The antibody fragment in this study covered a mostly helical face of small ribosomal subunit protein uS15. That surface is rich in arginine and lysine, with a glutamate, a tyrosine and several nonpolar side chains set among them. The structures and outcomes described here were all computed, so they are plausible predictions that no experiment has checked.

Target sequence: MYLDQKEKEDIFTKHGKGAKDTGSAEGQIALFTYRINHLTGHLKKNRKDYNTERSLVKLVGKRRSLLDYLTKKDVLRYRAIVKELGLRK

Starting antibody: VH: QVQLQQPGAELVRPGASVKLSCKASGYIFTEYLMNWFKQRPDQGLEWIGRIIPVNGIPHYNQKFKDKAILTVDRSSSTAYMQLSSLTSEDSAVYYCTRENVSDDDDNPLDYWGQGTSVTVSS VL: DVVMTQTPLSLPVSLGDQASISCRSSQTVQDSNGNTYLHWYLQKPGQSPKLLIYKVSNRASGVPDRFSGSGSGTDFTLKISRVEAEDLGVYFCSQDLESPLTFGGGTKLEIK

Computed backbone of the complex, before any changes:
Amino acid sequence: MYLDQKEKEDIFTKHGKGAKDTGSAEGQIALFTYRINHLTGHLKKNRKDYNTERSLVKLVGKRRSLLDYLTKKDVLRYRAIVKELGLRK
Amino acid sequence: QVQLQQPGAELVRPGASVKLSCKASGYIFTEYLMNWFKQRPDQGLEWIGRIIPVNGIPHYNQKFKDKAILTVDRSSSTAYMQLSSLTSEDSAVYYCTRENVSDDDDNPLDYWGQGTSVTVSS
Amino acid sequence: DVVMTQTPLSLPVSLGDQASISCRSSQTVQDSNGNTYLHWYLQKPGQSPKLLIYKVSNRASGVPDRFSGSGSGTDFTLKISRVEAEDLGVYFCSQDLESPLTFGGGTKLEIK
């Protein structure tokens, strides 16, 4: 597991409604963003890691689904988390 | 609705380089992997490599690591392959193809471009 | 590299006949979770390959049910129950469990 329990709690504290708000869309979007960035760094050092390549792209799709959900539910929350995490496209 | 648009033909001189394009439409470019293949009539299909569009990290077949450079332009949803130091052995049809990695349906190479015919001649 | 061996290289048939194409991998193409990364493509003359069957037996969208795939271990088969003129071309099997991705040499399905 490339995120320990403390790191996950810190993400939900920053971006969700608290350390125990593991179901919030913002917290999950932030978690996926952290994982994507971590796997990107890993691949820069290990360019032949086939499973990581596929896993990274799957996470991008999952994050997009959450962003689409948030856009439909509350566009202001969507814009806030996109700005907070520095997301492009 | 998914399309991968490739130019039909490129005529190039030996020793030169060529940059082949593959413009994607009808899907979210960064949610799939992009693969490139070489096909000559007598040798079938050879995998050149793939690239992760969201971060631009390529993964090459060792055979092609000194021949091909894979890149992407996310703003135009376009993948590129540059071939260098061209010889007659590089004359072939080159395909781009989308690799699906979704949890629901893992269809590896579900859409292909029409291919670019590269001819290397003096 | 995982070598994909197809037989026959050429398969002459009459329209309406059943056709059977074999593919053998030099090593397993099944991962530790039980997924088998064996796929079939059809390339008609002058066209790009088109996905027919993925993960051994799943038909891609729009592929008629006269196409079926089967197999396990290292031995796989594509069957066409009633060959039609639109089925003619070169069939490839492929694997994408191991890098590099590899294709078989192809089987040309043609009219007797």

Residues are numbered sequentially along each chain, without a standard antibody scheme. At the start, the heavy-chain loops CDR-H1, H2 and H3 made most of the contacts, on a stretch from target Thr40 to Arg64, while light-chain CDR-L3 reached target Tyr50 and Arg54. Each variant was built on the running best and compared with it.

## Variant 1: heavy-chain Val101

Mutating heavy-chain valine 101 to aspartate gave a variant that scored below the starting design. In CDR-H3, the valine had rested against target Arg54, Val57 and Lys58, whereas the mutant could not be placed reliably on the target. An acid looks attractive beside basic residues, but arginine and lysine also have long hydrocarbon stems, and those probably suited valine better.

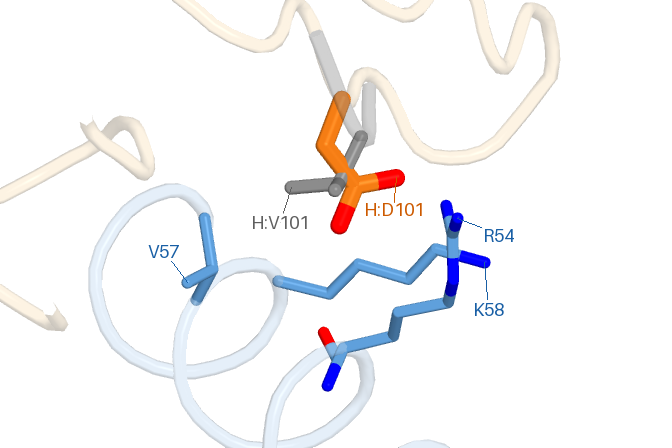
Heavy-chain valine 101 to aspartate beside target Arg54, Val57 and Lys58, with the old side chain gray, the new one orange and the target's residues blue. In every panel, a dashed line is a polar contact in that particular model; the text goes by what most predictions agree on, which may be fewer bonds.

## Variant 2: heavy-chain Arg50

Heavy-chain arginine 50 to leucine also scored below the start. This CDR-H2 arginine had formed a salt bridge with target Glu53 and a hydrogen bond to the backbone of target Tyr50, though it sat near the like charge of target Arg54. The mutant's position was uncertain. Leucine can make neither polar interaction, which likely outweighed any relief from repulsion.

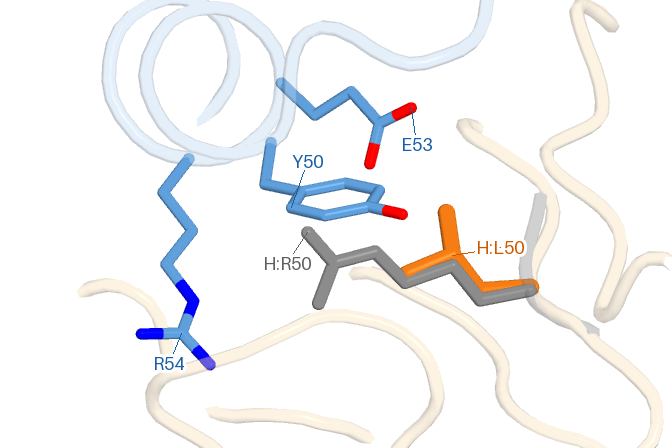
Heavy-chain arginine 50 to leucine, laid onto the earlier design's pose near target Tyr50, Glu53 and Arg54.

## Variant 3: heavy-chain positions 30, 33, 52 and 54

Four heavy-chain mutations came together: threonine 30 to valine, leucine 33 to phenylalanine, isoleucine 52 to tyrosine and valine 54 to tryptophan. The combination scored below the running best. Thr30 had only grazed target Val57 and Val60, while Leu33 had packed against target Arg54 and Val57, Ile52 against Glu53, and Val54 against Val60. No dependable arrangement emerged. The new rings may have crowded the helix, but no single mutation could be blamed.

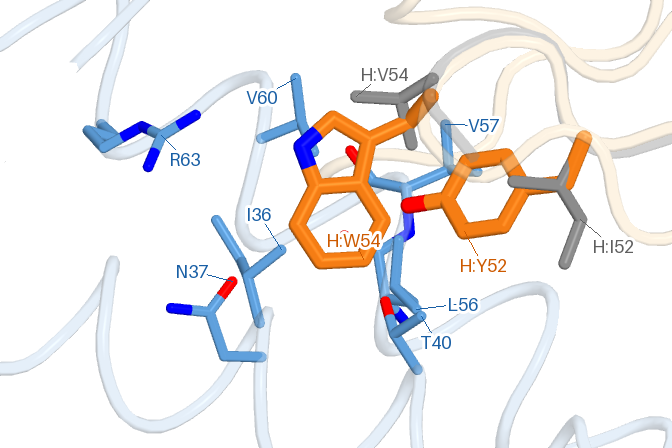
Heavy-chain valine 54 to tryptophan and isoleucine 52 to tyrosine, overlaid on the earlier pose near target Ile36, Thr40, Val57, Val60 and Arg63.

## Variant 4: heavy-chain Ile52

With heavy-chain isoleucine 52 changed to serine, the design scored below the running best. The isoleucine had lain against target Glu53 in CDR-H2, and without it the model found no convincing fit. Serine is small and polar, so it probably left that space poorly filled.

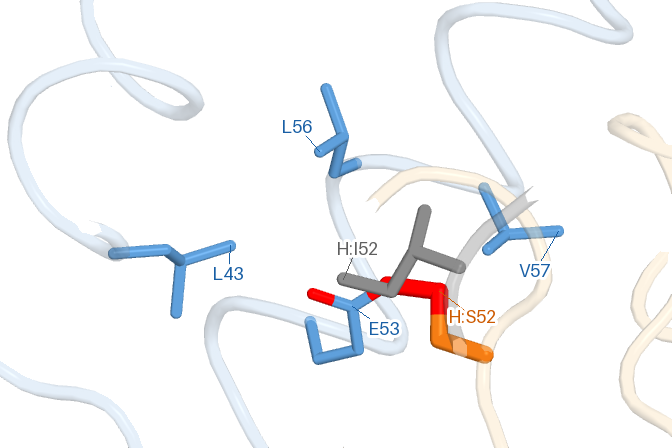
Heavy-chain isoleucine 52 to serine, with target Leu43, Glu53, Leu56 and Val57.

## Variant 5: light-chain Ser99

Light-chain serine 99 to aspartate scored below the running best, which was still the starting design. The CDR-L3 serine had touched target Tyr50, and the mutant's contacts could not be established. A carboxylate is costly to pull out of water, and a neighboring tyrosine may have offered too little in return.

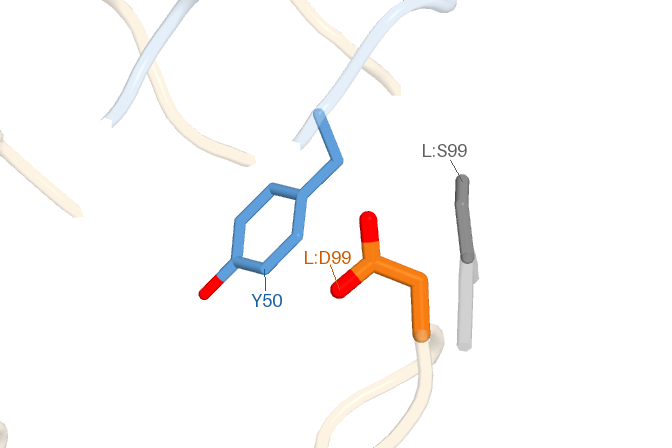
Light-chain serine 99 to aspartate next to target Tyr50.

## Variant 6: heavy-chain Val54

Heavy-chain valine 54 to tyrosine scored far above the start and became the running best. From CDR-H2, valine had reached only target Val60. Tyrosine kept that contact, extended to target Ile36 and hydrogen-bonded to target Arg63. The likely explanation was a match of both shape and chemistry, with a ring to cover the nonpolar patch and a hydroxyl for the polar group at its edge.

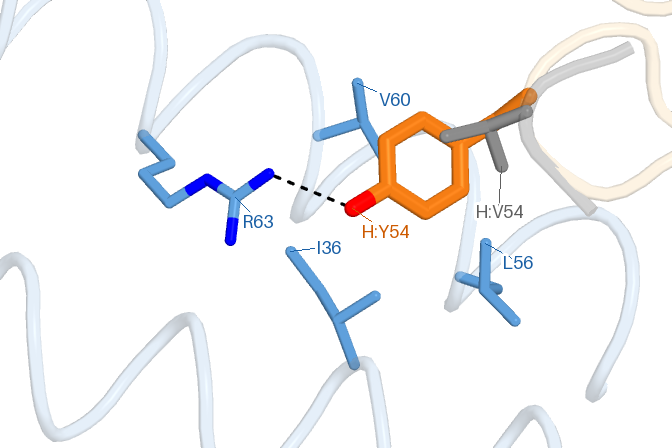
Heavy-chain valine 54 to tyrosine among target Ile36, Leu56, Val60 and Arg63.

## Variant 7: light-chain Gln30

Changing light-chain glutamine 30 to leucine scored level with the running best, and the mutation was not kept. Neither side chain made lasting contact with the target from this CDR-L1 position. Elsewhere, a hydrogen bond from heavy-chain Gln62 to target Lys48 disappeared at no evident cost.

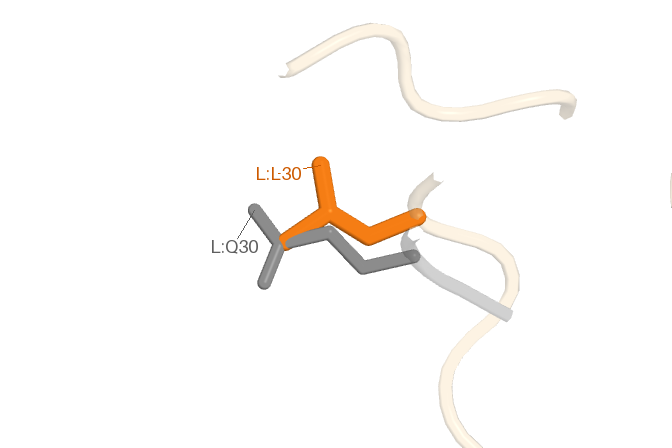
Light-chain glutamine 30 to leucine, with no target residue close enough to draw.

## Variant 8: heavy-chain Asn100

Heavy-chain asparagine 100 to isoleucine scored about even with the running best and was set aside. The asparagine's backbone had hydrogen-bonded to target Arg54, while isoleucine held no stable contact. Further along CDR-H3, heavy-chain Asp105 gained a salt bridge with target Lys58 and heavy-chain Asn107 settled against target Arg54. The bond between heavy-chain Gln62 and target Lys48 was again lost. Gains and losses apparently canceled.

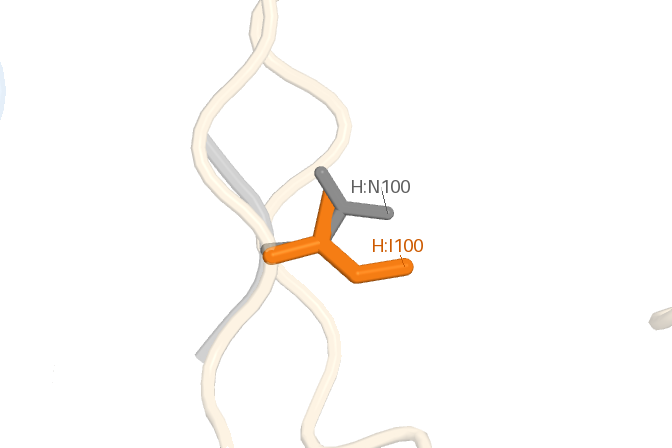
Heavy-chain asparagine 100 to isoleucine, with no target residue near enough to appear.

## Variant 9: light-chain Pro100

Light-chain proline 100 to valine scored above the running best and was carried forward. Neither residue engaged the target consistently, but contacts around target Tyr50 shifted. Heavy-chain Glu99 and light-chain Ser99 gained packing against it, while heavy-chain Arg50 lost its hydrogen bonding to that residue. Proline restricts the backbone, so replacing it may have let CDR-L3 and its neighbors settle more comfortably around the tyrosine.

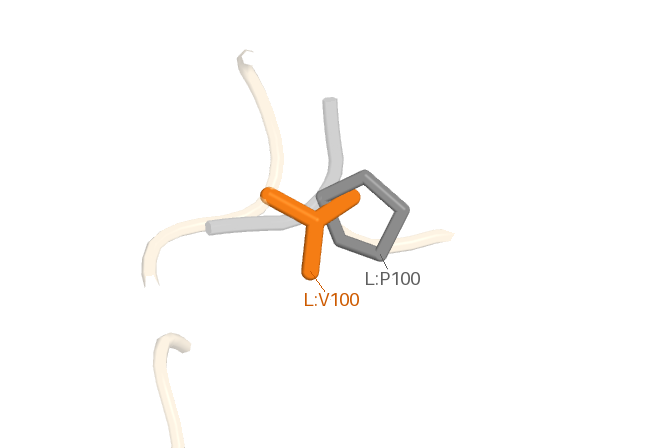
Light-chain proline 100 to valine, with no target residue within drawing range.

## Variant 10: heavy-chain Tyr54

The variant with heavy-chain tyrosine 54 mutated to lysine scored far below the running best. Tyrosine had covered target Ile36 and Val60 and bonded to Arg63, but with lysine the complex had no trustworthy geometry. Losing the ring and bringing a positive charge toward target Arg63 were both plausible causes.

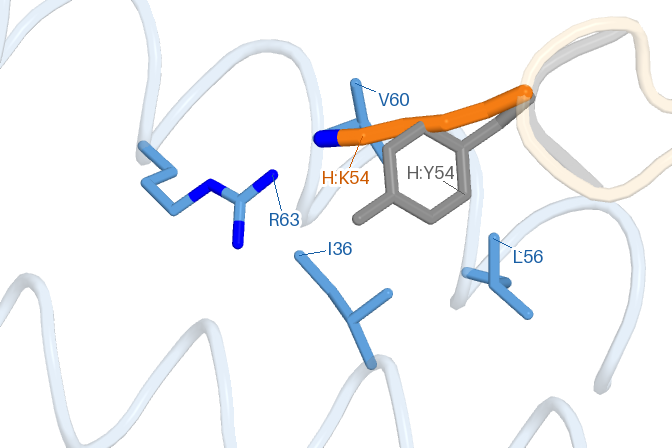
Heavy-chain tyrosine 54 to lysine, superimposed on the earlier pose with target Ile36, Leu56, Val60 and Arg63.

## Variant 11: light-chain Asn33

Light-chain asparagine 33 to aspartate scored much the same as the running best, which stayed in place. This CDR-L1 position made no persistent target contact before or after. Even against a basic target, a negative charge without a partner seemed to add nothing.

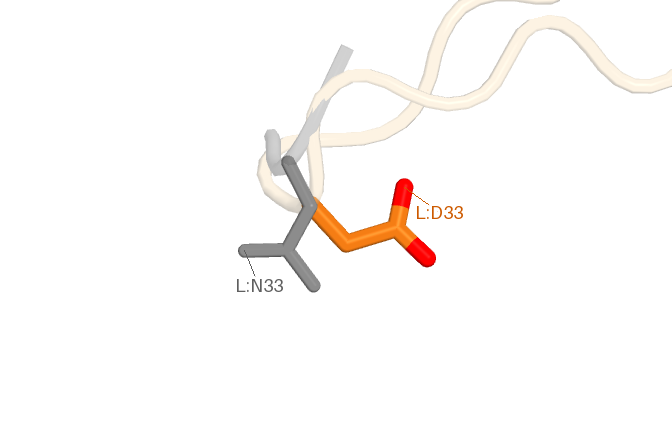
Light-chain asparagine 33 to aspartate, with no target residue close enough to show.

## Variant 12: heavy-chain positions 31, 99 and 108, light-chain position 96

This variant combined heavy-chain glutamate 31 to aspartate, glutamate 99 to glutamine and proline 108 to glycine with light-chain aspartate 96 to leucine. It scored above the running best, and all four mutations were kept.

In CDR-H1, heavy-chain Glu31 had packed against target Gly61 and Arg64. The shorter aspartate gave up Gly61 but added a salt bridge to Arg64. In CDR-H3, heavy-chain Gln99 retained the glutamate's hydrogen bond to target Tyr50 without its packing, and position 108 had no regular contact either way. Light-chain Asp96 had by then only brushed target Tyr50 and Arg54, whereas Leu96 hydrogen-bonded to Tyr50 through its backbone. Light-chain Leu101 lost its contact with that tyrosine.

The new salt bridge may have helped, as may the removal of acids that no longer had firm charge partners, but the individual contributions could not be separated.

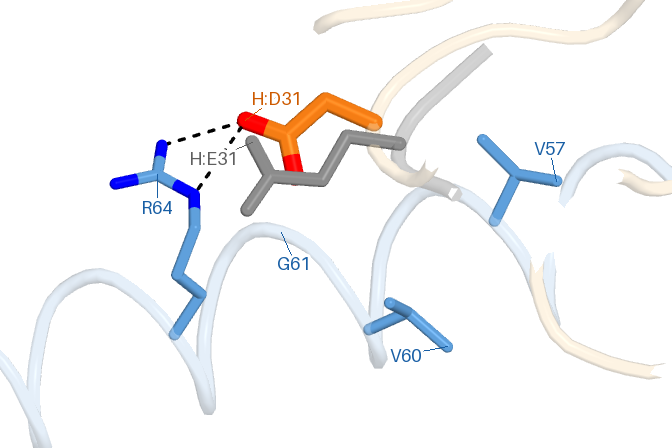
Heavy-chain glutamate 31 to aspartate beside target Val57, Val60, Gly61 and Arg64.

## Variant 13: heavy-chain positions 28, 31, 50 and 59

Heavy-chain isoleucine 28 to serine, aspartate 31 to leucine, arginine 50 to phenylalanine and histidine 59 to tyrosine together scored far below the running best. Ile28 and Asp31 had both contacted target Arg64. Heavy-chain Arg50 had lain against target Tyr50 and paired with Glu53, while His59 had touched target Lys48 and hydrogen-bonded to Glu53. The model could not settle on a placement for the mutant. Removing the charge partners of both Arg64 and Glu53 was a likely burden, though the blame could not be divided.

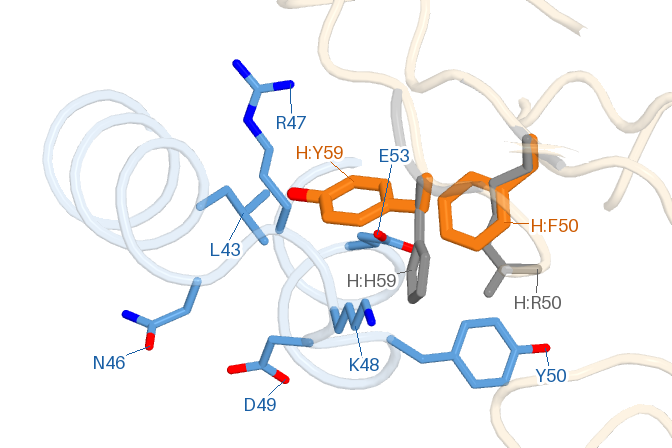
Heavy-chain histidine 59 to tyrosine and arginine 50 to phenylalanine, laid onto the earlier pose near target Lys48, Tyr50 and Glu53.

## Variant 14: heavy-chain Pro58

Heavy-chain proline 58 to alanine scored on a par with the running best and was not adopted. Both residues merely skimmed target Arg47, suggesting that this part of CDR-H2 needed neither proline's bulk nor its rigidity.

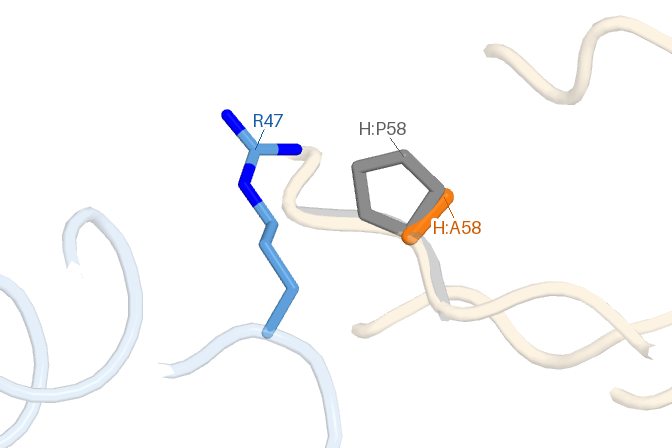
Heavy-chain proline 58 to alanine near target Arg47.

## Variant 15: heavy-chain Leu33

Replacing heavy-chain leucine 33 with tyrosine scored far below the running best. The CDR-H1 leucine had packed against target Val57. Tyrosine touched target Glu53, Arg54 and Val57, and hydrogen-bonded to Glu53 and the backbone of Arg54. Heavy-chain Ile52 also gained contact with target Val57, and heavy-chain Asp106 formed a salt bridge with target Arg54.

These richer contacts did not explain the drop. A ring may simply have been awkward here, which would also fit variant 3, where phenylalanine was among the mutations.

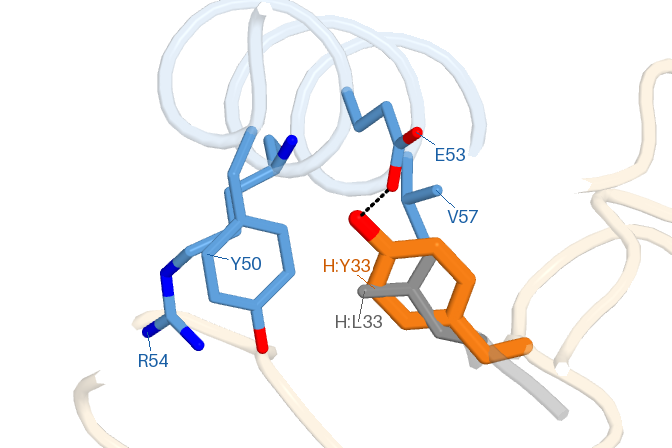
Heavy-chain leucine 33 to tyrosine, with target Tyr50, Glu53, Arg54 and Val57.

## Variant 16: heavy-chain positions 31, 50, 54 and 101

A variant carrying heavy-chain aspartate 31 to tyrosine, arginine 50 to valine, tyrosine 54 to serine and valine 101 to histidine scored far below the running best. The original residues had supplied salt bridges to target Arg64 and Glu53, the ring over target Ile36 and Val60, and packing around target Val57. Where the mutant would sit remained unclear. Positions 50, 54 and 101 had each proved sensitive alone, so several losses may have added up.

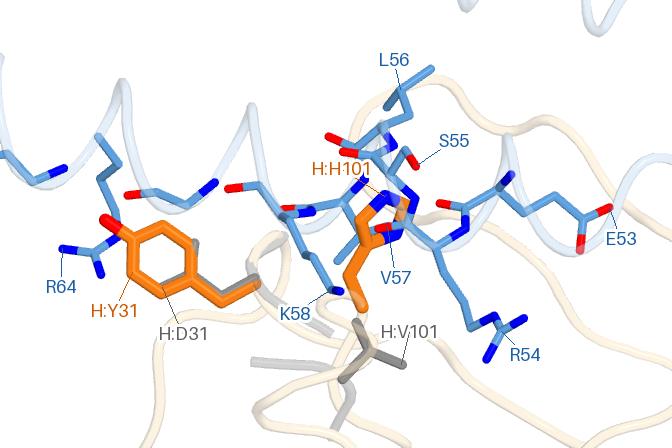
Heavy-chain valine 101 to histidine and aspartate 31 to tyrosine, overlaid on the earlier pose with target Arg54, Val57, Lys58, Gly61 and Arg64.

## Variant 17: heavy-chain His59

Heavy-chain histidine 59 to asparagine scored roughly equal to the running best and did not replace it. Like the histidine, asparagine packed against target Glu53 and hydrogen-bonded to it. It traded contact with target Lys48 for a hydrogen bond to the backbone of target Arg47. The polar link to Glu53 appeared to matter more than the ring.

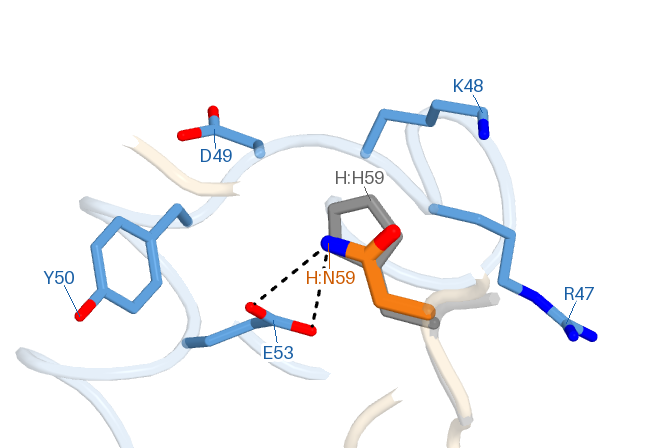
Heavy-chain histidine 59 to asparagine beside target Arg47, Lys48, Tyr50 and Glu53.

## What the predictions favored

The overall best was variant 12, which scored far above the start and had a confidently modeled interface. It carried heavy-chain Asp31, Tyr54, Gln99 and Gly108, along with light-chain Leu96 and Val100.

Final antibody: VH: QVQLQQPGAELVRPGASVKLSCKASGYIFTDYLMNWFKQRPDQGLEWIGRIIPYNGIPHYNQKFKDKAILTVDRSSSTAYMQLSSLTSEDSAVYYCTRQNVSDDDDNGLDYWGQGTSVTVSS VL: DVVMTQTPLSLPVSLGDQASISCRSSQTVQDSNGNTYLHWYLQKPGQSPKLLIYKVSNRASGVPDRFSGSGSGTDFTLKISRVEAEDLGVYFCSQLLESVLTFGGGTKLEIK

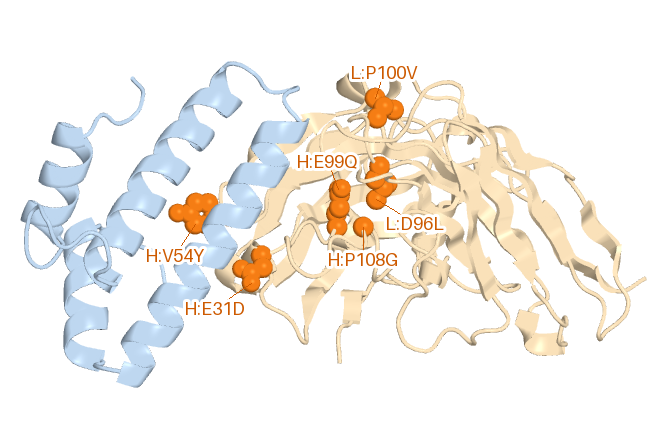
The whole final complex, with the target pale blue, the antibody pale orange and the side chains that differ from the start as orange spheres.

Most clearly, the predictions favored tyrosine at heavy-chain position 54, covering target Ile36 and Val60 and bonding to Arg63. Around target Glu53 and Val57, they favored the aliphatic heavy-chain residues Leu33, Ile52 and Val101. Glu53 was also well served by a salt bridge from heavy-chain Arg50 and a hydrogen-bonding side chain at heavy-chain position 59, either histidine or asparagine.

Target Tyr50 was surrounded by heavy-chain Arg50 and Gln99 and light-chain Leu96 and Ser99, and valine was preferred to proline at nearby light-chain position 100. Acids in the best design had direct partners: heavy-chain Asp31 with target Arg64, and heavy-chain Asp103 with target Lys58 and Lys62. Neither pairing was tested in isolation.

The predictions argued against lysine at heavy-chain position 54, tyrosine at 33, serine at 52 and the loss of arginine at 50. They also disfavored aspartate at heavy-chain 101 and light-chain 99. For all its positive charge, this surface was predicted to want well-fitted packing and specific polar partners more than added acidity.